A tryptophan, the only aromatic side chain in the site, marks one side of the surface approached here on a VRR-NUC domain-containing protein. Nearby lie a helix of mixed polar and nonpolar residues and loops bearing lysine and arginine. The binder is a helical minibinder of 83 residues. All structures here are computed, and every statement about binding rests on a prediction for the interface, with nothing measured.

Target sequence: MIVYKERYVKNAPSEEVEQITFFNQLREHKPHLAAVATHIKNEGKRTPGQVAVDKANGMVTGALDINIPGSPTLLIELKKRSKRAKVSDEQVAYAEAASALGCHVYFCWGWEAAWEAVEEWESARR

Starting binder: KKKKKRRRRDDDDDDDDELSEKLEDELYKNYEKFAGMSKSEFKKKLKEFIKENGDDEFDDEDFDYFVDMYFNLVLELRRRKRQ

A model of the two together, with the target as the first chain:
């Protein structure tokens, strides 16, 4: 399943601030999830040669940032709350492939949307 | 007859993030200092920063939300540095 939770605000905090806030909330309120939830770093400042090596090493263009292992696994792409934060075609393709394998996939603008995704996912797996 | 006005806002979407980018740069550089403040001191500093570096159009609700988010950010960065 793939779900979109769009929210916007002027002077939106960066994606990184939203992500740090999300993991802080997990550690404080859902420590069992925080123990296994991870940020998958897909890209950073790299030369084209470094990117080529990373892809050869299994990096997947469009892989989502947040992985919470489970039955099923929850995948979250966290975006800053700006209309300019678009979902790429590569992210959609990854989400479709992951959903076909049984993952729950959420595109979330802001940490609060990501929090709702966690709660919905927890409810769905009862 | 057309009046020449400033160019349209489509490019200005990048400018909507300029304040938050400047603020976050400052917070990441100086989080130990900011984390040492009370929340009310931090709120006052944030308000001063916005006044000096941007416009004054922050909603009170949005401002309180950002104060809370950014204060918790600097607290977490300090906590992780000490580990």

At the outset, the binder's fourth helix runs across the target. Its Y65 hydrogen-bonds to the target tryptophan, W111, while its M69, Y70 and L73 cover target P13, V17 and I20. The binder's second helix makes hydrogen bonds to target A12, S14 and E16, and several binder acids pair with the target's basic residues. Each mutant edits the binder and is compared with the reference, the best design up to that point.

## Mutant 1: Y28P + M69F

Y28P + M69F brings a large predicted loss. In the reference, binder Y28 hydrogen-bonds to target E16, and binder M69 rests against target P13 and V17. The mutant cannot be placed reliably, so its contacts are unknown. Proline may disrupt the second helix, or phenylalanine may crowd the interface, but the two effects cannot be separated. Both edits are dropped.

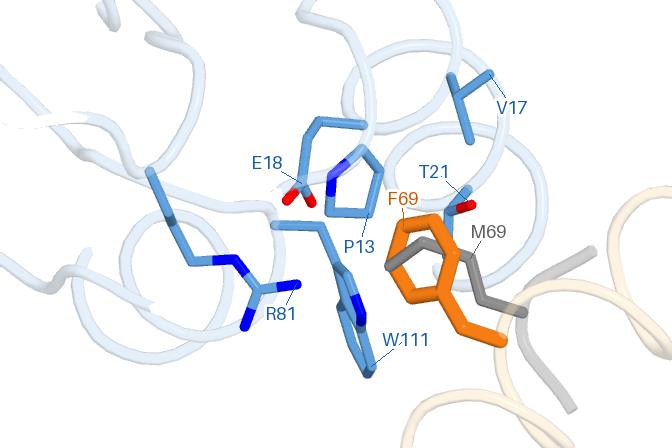
M69F beside target P13, V17, E18, T21, R81 and W111, with the old side chain in gray, the new one in orange and target residues in blue. Here and below, any dashes link polar atoms that lie close in one sampled model; a bond that most other predictions lack is treated as absent in the text.

## Mutant 2: D17E

With D17E, computed binding stays about level. The binder's loop aspartate forms salt bridges with target K80 and R84, whereas the longer glutamate only grazes them. The exact geometry of these pairs seems to matter little, perhaps because water competes for such charges. The reference keeps D17.

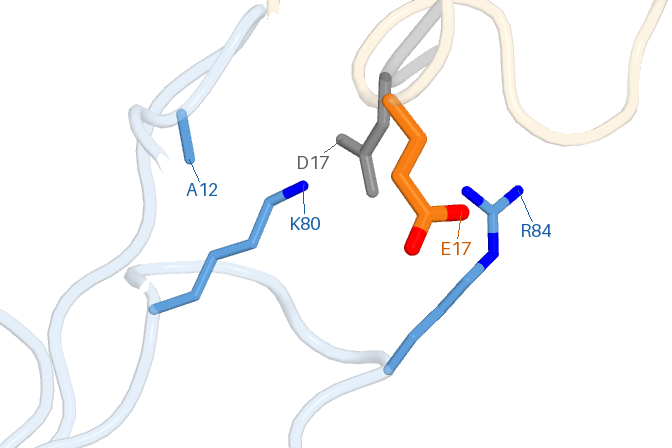
D17E with target A12, K80 and R84.

## Mutant 3: E57R + L73F

E57R + L73F is predicted to impair binding. Binder E57 has a salt bridge to target K10, which arginine turns into an encounter between positive charges. On the fourth helix, phenylalanine keeps leucine's contact with target I20 and also reaches V17. Repulsion is a plausible cause, although the bulkier ring could contribute. Neither edit is kept.

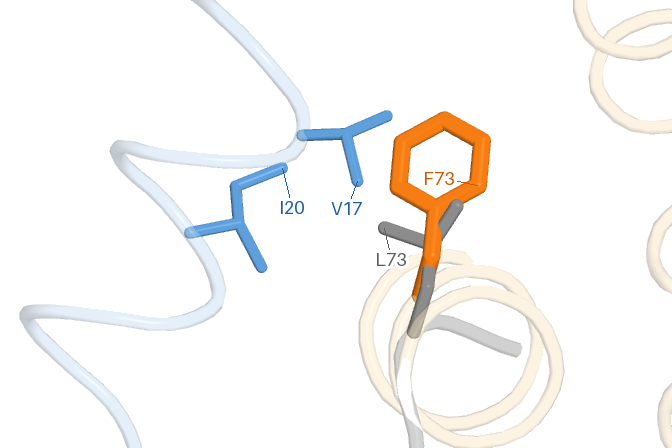
L73F with target V17 and I20.

## Mutant 4: D68F

Computed binding goes up with D68F. The aspartate, on the binder's fourth helix, has no lasting partner, but phenylalanine lies against target T21, Q25 and W111. Binder M69 also gains contact with target E18 and T21, while binder Y65 lets go of target R81. The likely benefit is that an idle charge gives way to a ring able to bury surface beside the tryptophan. This mutant becomes the reference.

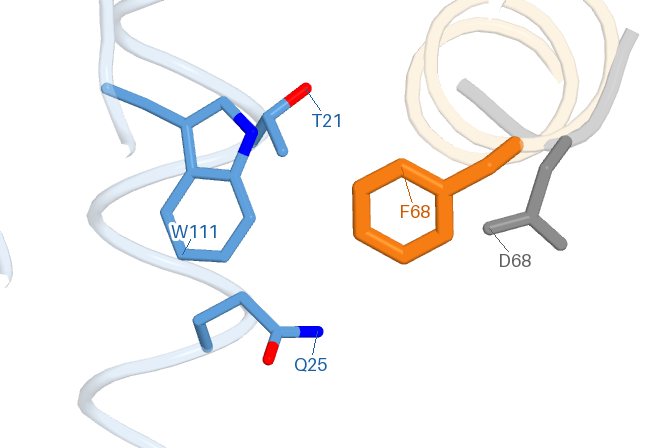
D68F with target T21, Q25 and W111.

## Mutant 5: Y28F + N72L

Y28F + N72L gives a predicted loss. Without its hydroxyl, the ring at binder position 28 touches target E16, V17 and I20 but no longer hydrogen-bonds to E16. Binder N72 meets target T21 and hydrogen-bonds to N24, whereas leucine merely leans on N24. Nonpolar contact appears not to repay the missing hydrogen bonds, though either edit could be responsible. The reference stands.

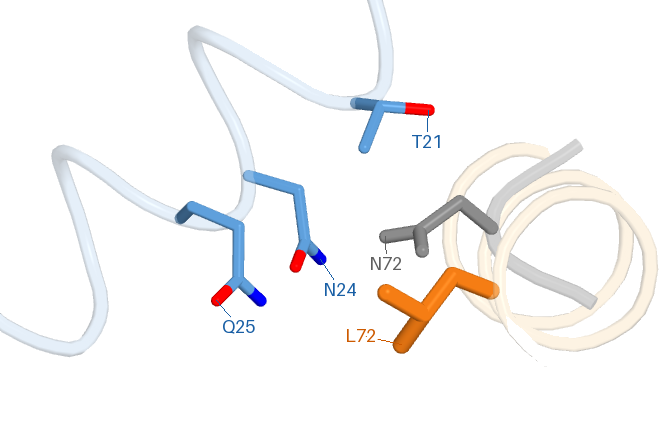
N72L with target T21, N24 and Q25.

## Mutant 6: F68N

F68N sends computed binding down. Asparagine holds none of the ring's contacts with target T21, Q25 and W111, and binder Y65 returns to target R81. Since asparagine is uncharged, the earlier gain at this position probably comes from adding phenylalanine more than from removing aspartate's charge. F68 stays.

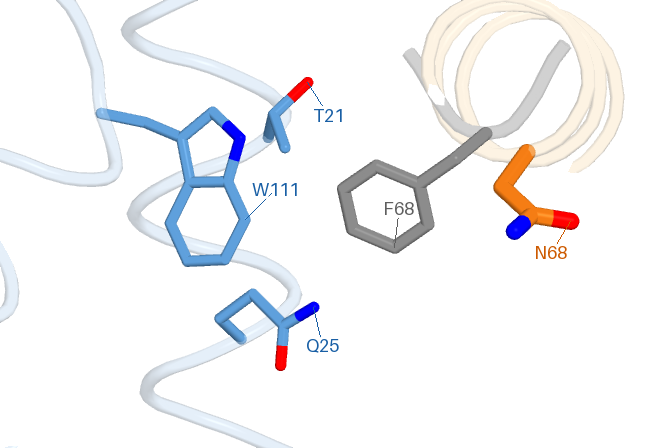
F68N with target T21, Q25 and W111.

## Mutant 7: F66N

F66N makes little difference to predicted binding. In this reference, binder F66 only brushes target N11, and asparagine similarly skims target P13. The ring seems to contribute little despite lying on the same helix as F68, which suggests that an aromatic group's value depends on what it faces. The edit is not retained.

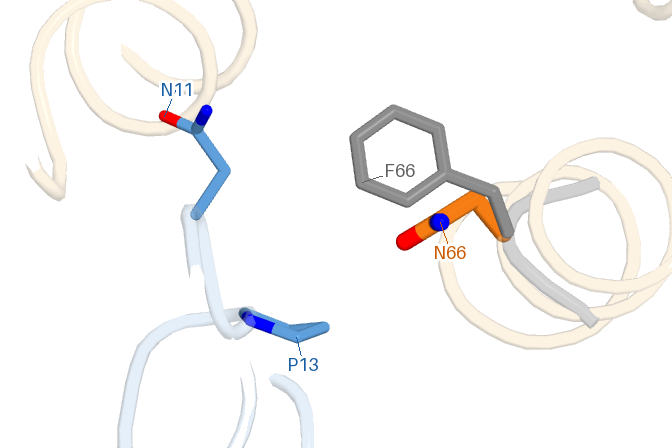
F66N with target N11 and P13.

## Mutant 8: S20V

Computed binding holds steady with S20V. On the binder's second helix, serine touches target N11 and hydrogen-bonds to the backbone of A12. Valine preserves only the N11 contact, while binder D16 gains a hydrogen bond to the N11 backbone. Serine's bond appears dispensable, or is offset by the new one. The reference is unchanged.

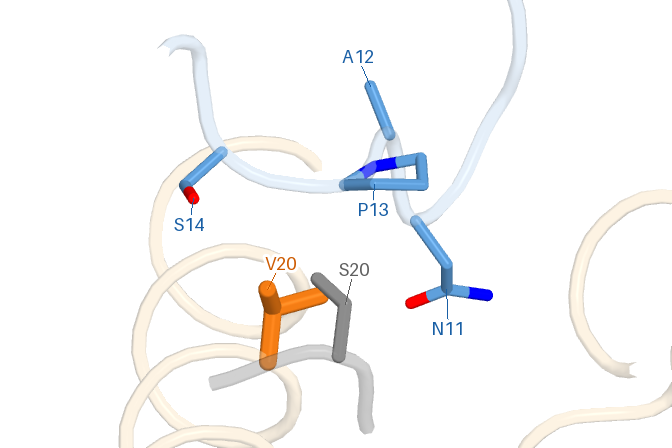
S20V with target N11, A12, P13 and S14.

## Mutant 9: Y28V

On its own, Y28V is predicted to impair binding. Valine is short and nonpolar, and the hydrogen bond to target E16 disappears with nothing in its place. Binder Y65 also trades its bonds to target W111 and E112 for one to E18. Every replacement of Y28 so far accompanies a loss, consistent with a need for tyrosine's reach and hydroxyl, so it remains.

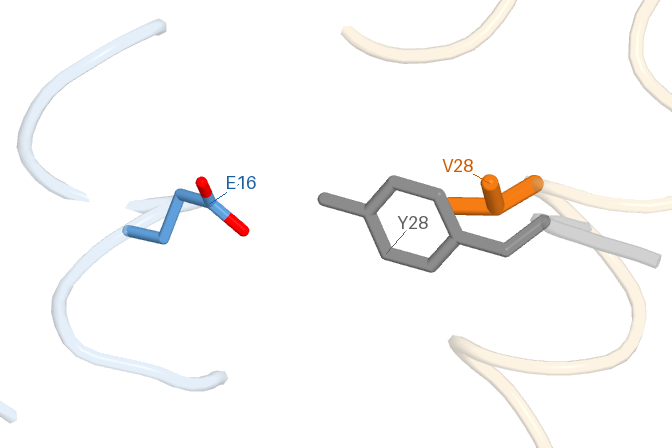
Y28V with target E16.

## Mutant 10: F66T + M69L

F66T + M69L yields neither a predicted gain nor a loss. Threonine gives up binder F66's faint contact with target N11. Leucine reproduces methionine's contacts with target P13, V17, E18, T21 and W111, suggesting that this patch accepts another aliphatic side chain of similar size. The pair is not carried forward.

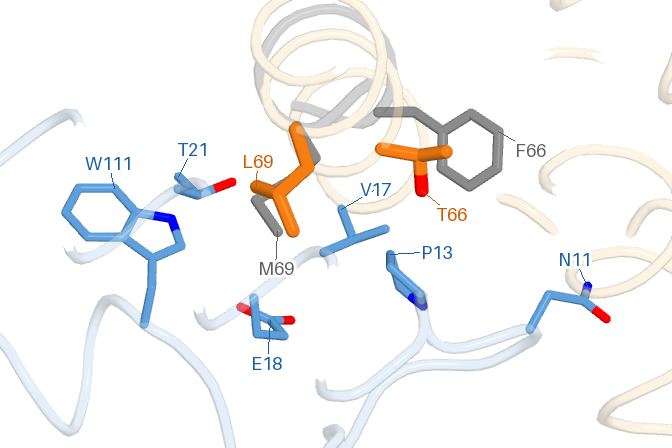
M69L and F66T with target N11, P13, V17, E18, T21 and W111.

## Mutant 11: F68N + N72S

Computed binding goes down with F68N + N72S. Binder position 68 again loses target T21, Q25 and W111. The shorter serine at 72 hardly reaches target N24, giving up asparagine's hydrogen bond there and its contact with T21. Because F68N alone already brings a predicted loss, the cost of N72S is uncertain. Both are discarded.

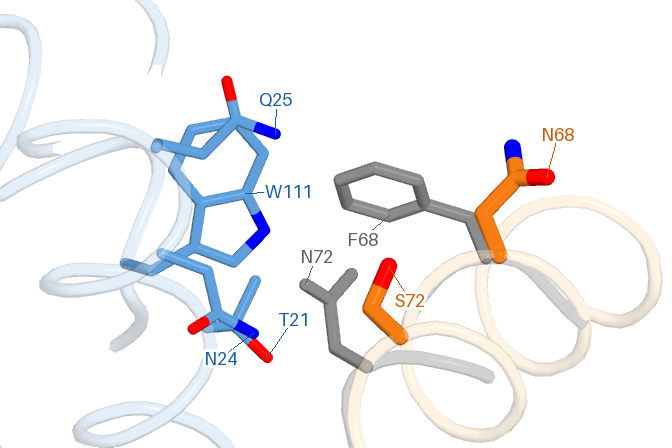
N72S and F68N with target T21, N24, Q25 and W111.

## Mutant 12: E24Q + Y65A

The result of E24Q + Y65A is a predicted loss. Glutamine retains binder E24's hydrogen bonds to the side chain and backbone of target S14, and still touches V17. Alanine, however, forfeits binder Y65's bonds to target W111 and E112, and neighboring M69 loses target V17 and E18. Removing the tyrosine is the likelier cause, although it is not tested alone. The reference stands.

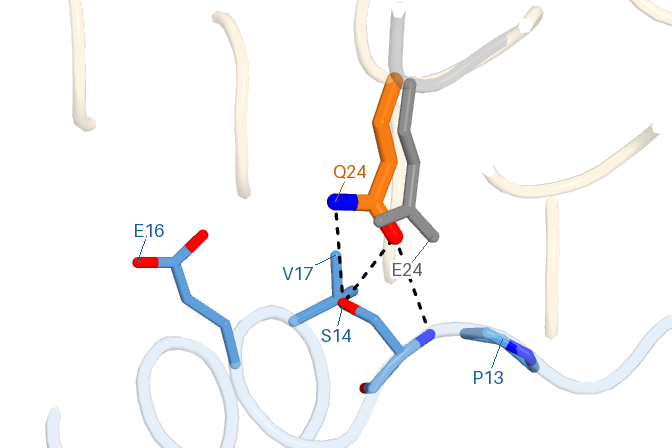
E24Q with target P13, S14, E16 and V17.

## Mutant 13: S20Q + M69I

S20Q + M69I is predicted to improve binding. Where binder S20 meets target N11 and A12, the longer glutamine lies along P13 and S14 and hydrogen-bonds to K80. Isoleucine keeps methionine's contacts with target P13, V17, E18 and T21, though not W111. Binder Y65 shifts its hydrogen bonding to target E18 and gains contact with P13.

Glutamine's reach and isoleucine's compact, branched shape could each help, and neither can take sole credit. Both join F68 in the new reference.

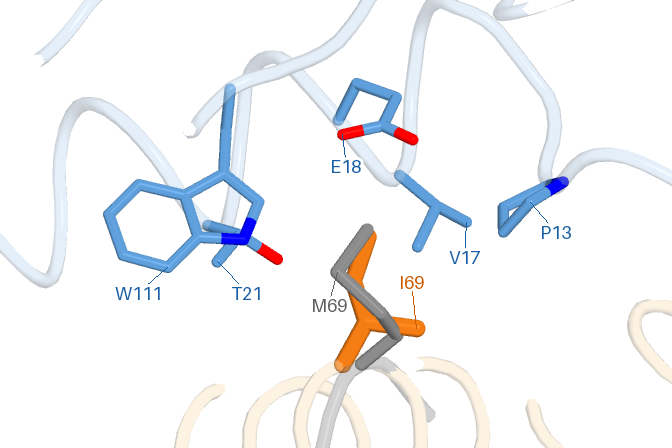
M69I with target P13, V17, E18, T21 and W111.

## Mutant 14: L19F + I69E

Computed binding goes down sharply with L19F + I69E. On the binder's second helix, phenylalanine touches target N11 just as leucine does. Glutamate at 69 abandons the patch around target P13 and V17, touching W111 and pairing with R81 but sitting near the negative E18. Lost nonpolar contact and repulsion probably outweigh the new salt bridge. Neither edit survives.

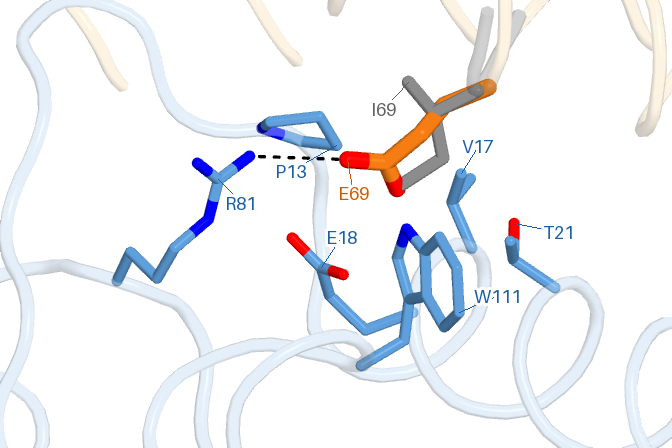
I69E with target P13, V17, E18, T21, R81 and W111.

## Mutant 15: D11Q + D55T

D11Q + D55T leaves computed binding essentially unchanged. Position 11, on the binder's first helix, engages the target with neither side chain. Threonine removes binder D55's glancing contact with target K10 and N11, while the adjacent D56 takes up a salt bridge with K10. Neighboring acids may be able to substitute for each other in this loop. The reference is kept.

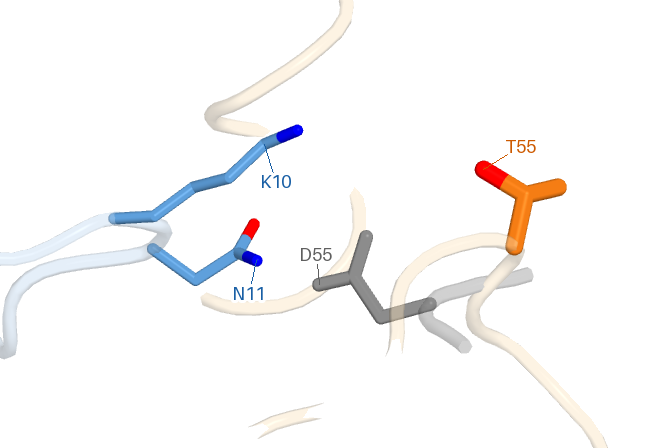
D55T with target K10 and N11.

## Mutant 16: D17A + F68H

A predicted loss follows D17A + F68H. Alanine removes the binder's salt bridges to target K80 and R84. Histidine still touches target W111, as F68 does in this reference, but binder Y65 loses its contact there. The smaller, more polar ring may suit tryptophan less well. Alternatively, the missing charge may matter, since the tolerated D17E preserves it. Both edits are set aside.

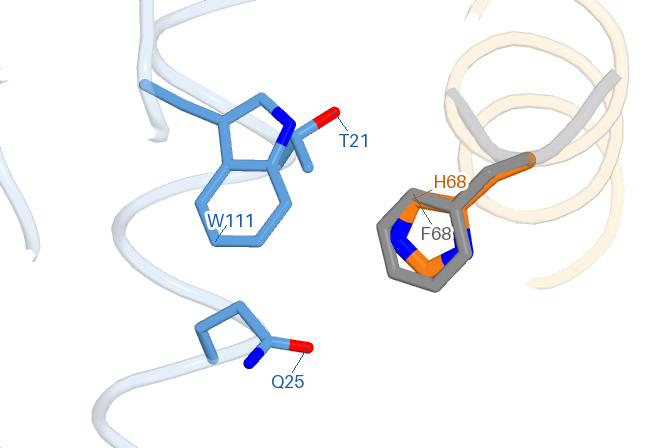
F68H with target T21, Q25 and W111.

## Mutant 17: I69E

I69E alone is predicted to impair binding. Glutamate again exchanges isoleucine's fit against target P13, V17, E18 and T21 for a bridge to R81, contact with W111 and an unfavorable approach to E18. Binder Y65 loses target P13 and E18 as well, so the charge seems to unsettle its surroundings. The loss is smaller than in mutant 14, implying an added cost from L19F there that its contacts do not explain. I69 stays.

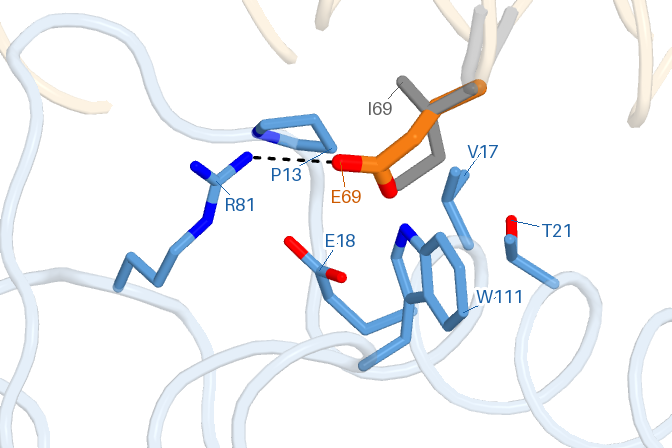
I69E with target P13, V17, E18, T21, R81 and W111.

## Mutant 18: D13L

For D13L, predicted binding is much the same. The aspartate, on the binder's first helix, is only marginally in contact with target K10, and leucine finds no consistent partner. A hydrophobic side chain apparently adds nothing without a surface to cover. The edit is not adopted.

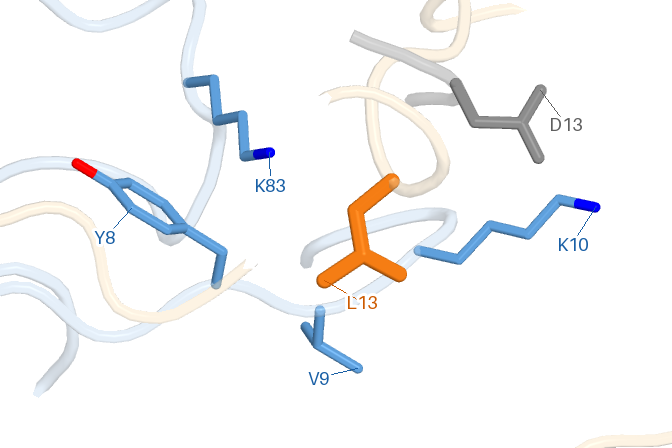
D13L with target Y8, V9, K10 and K83, the old binder overlaid on the new pose.

## Mutant 19: D11E + E76R

D11E + E76R produces a large predicted loss. Binder position 11 remains clear of the target. At 76, arginine touches target I20 and hydrogen-bonds to N24, but replaces a salt bridge to R27 with repulsion. Binder R79 and R80 already lie near that target arginine, so the reversal probably crowds positive charges together. It is the likelier cause, though not isolated, and both edits are dropped.

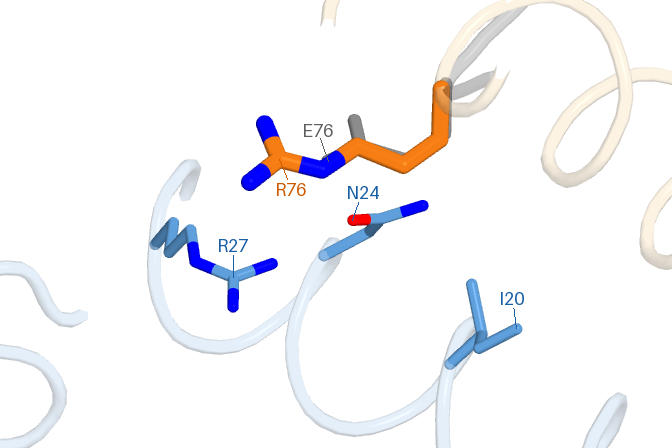
E76R with target I20, N24 and R27.

## What the target asks of a binder

The best design overall is mutant 13, carrying S20Q + D68F + M69I. It shows a large predicted gain over the starting binder, and its interface is modelled with confidence.

Final binder: KKKKKRRRRDDDDDDDDELQEKLEDELYKNYEKFAGMSKSEFKKKLKEFIKENGDDEFDDEDFDYFVFIYFNLVLELRRRKRQ

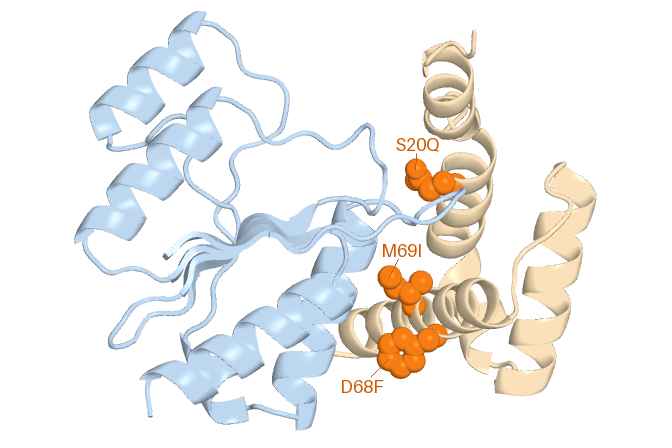
The whole final complex, with the target in pale blue, the binder in pale orange and side chains that differ from the start as orange spheres.

The predictions favor a nonpolar center on the binder's fourth helix. Phenylalanine at 68, beside target W111, is the only edit that raises computed binding by itself. Position 69 suits an aliphatic side chain over target P13, V17 and T21, with binder Y70 and L73 extending the cover toward target I20.

Around this center, the predictions favor polar groups that reach their partners. Binder Y28 to target E16 has the most direct support. Evidence from paired edits also supports binder Y65 near target W111 and E18, Q20 reaching target K80, and N72 facing target N24. Acids appear preferable at binder 76, opposite target R27, and more tentatively at 57 and 17, near the target's basic loops.

The changes to avoid, by these predictions, are a small polar residue at binder 68, an acid at 69, removal of the tyrosines at 28 and 65, and positive charge facing target R27 or K10. Binder positions 13, 55 and 66 tolerate the substitutions tried, with no predicted gain.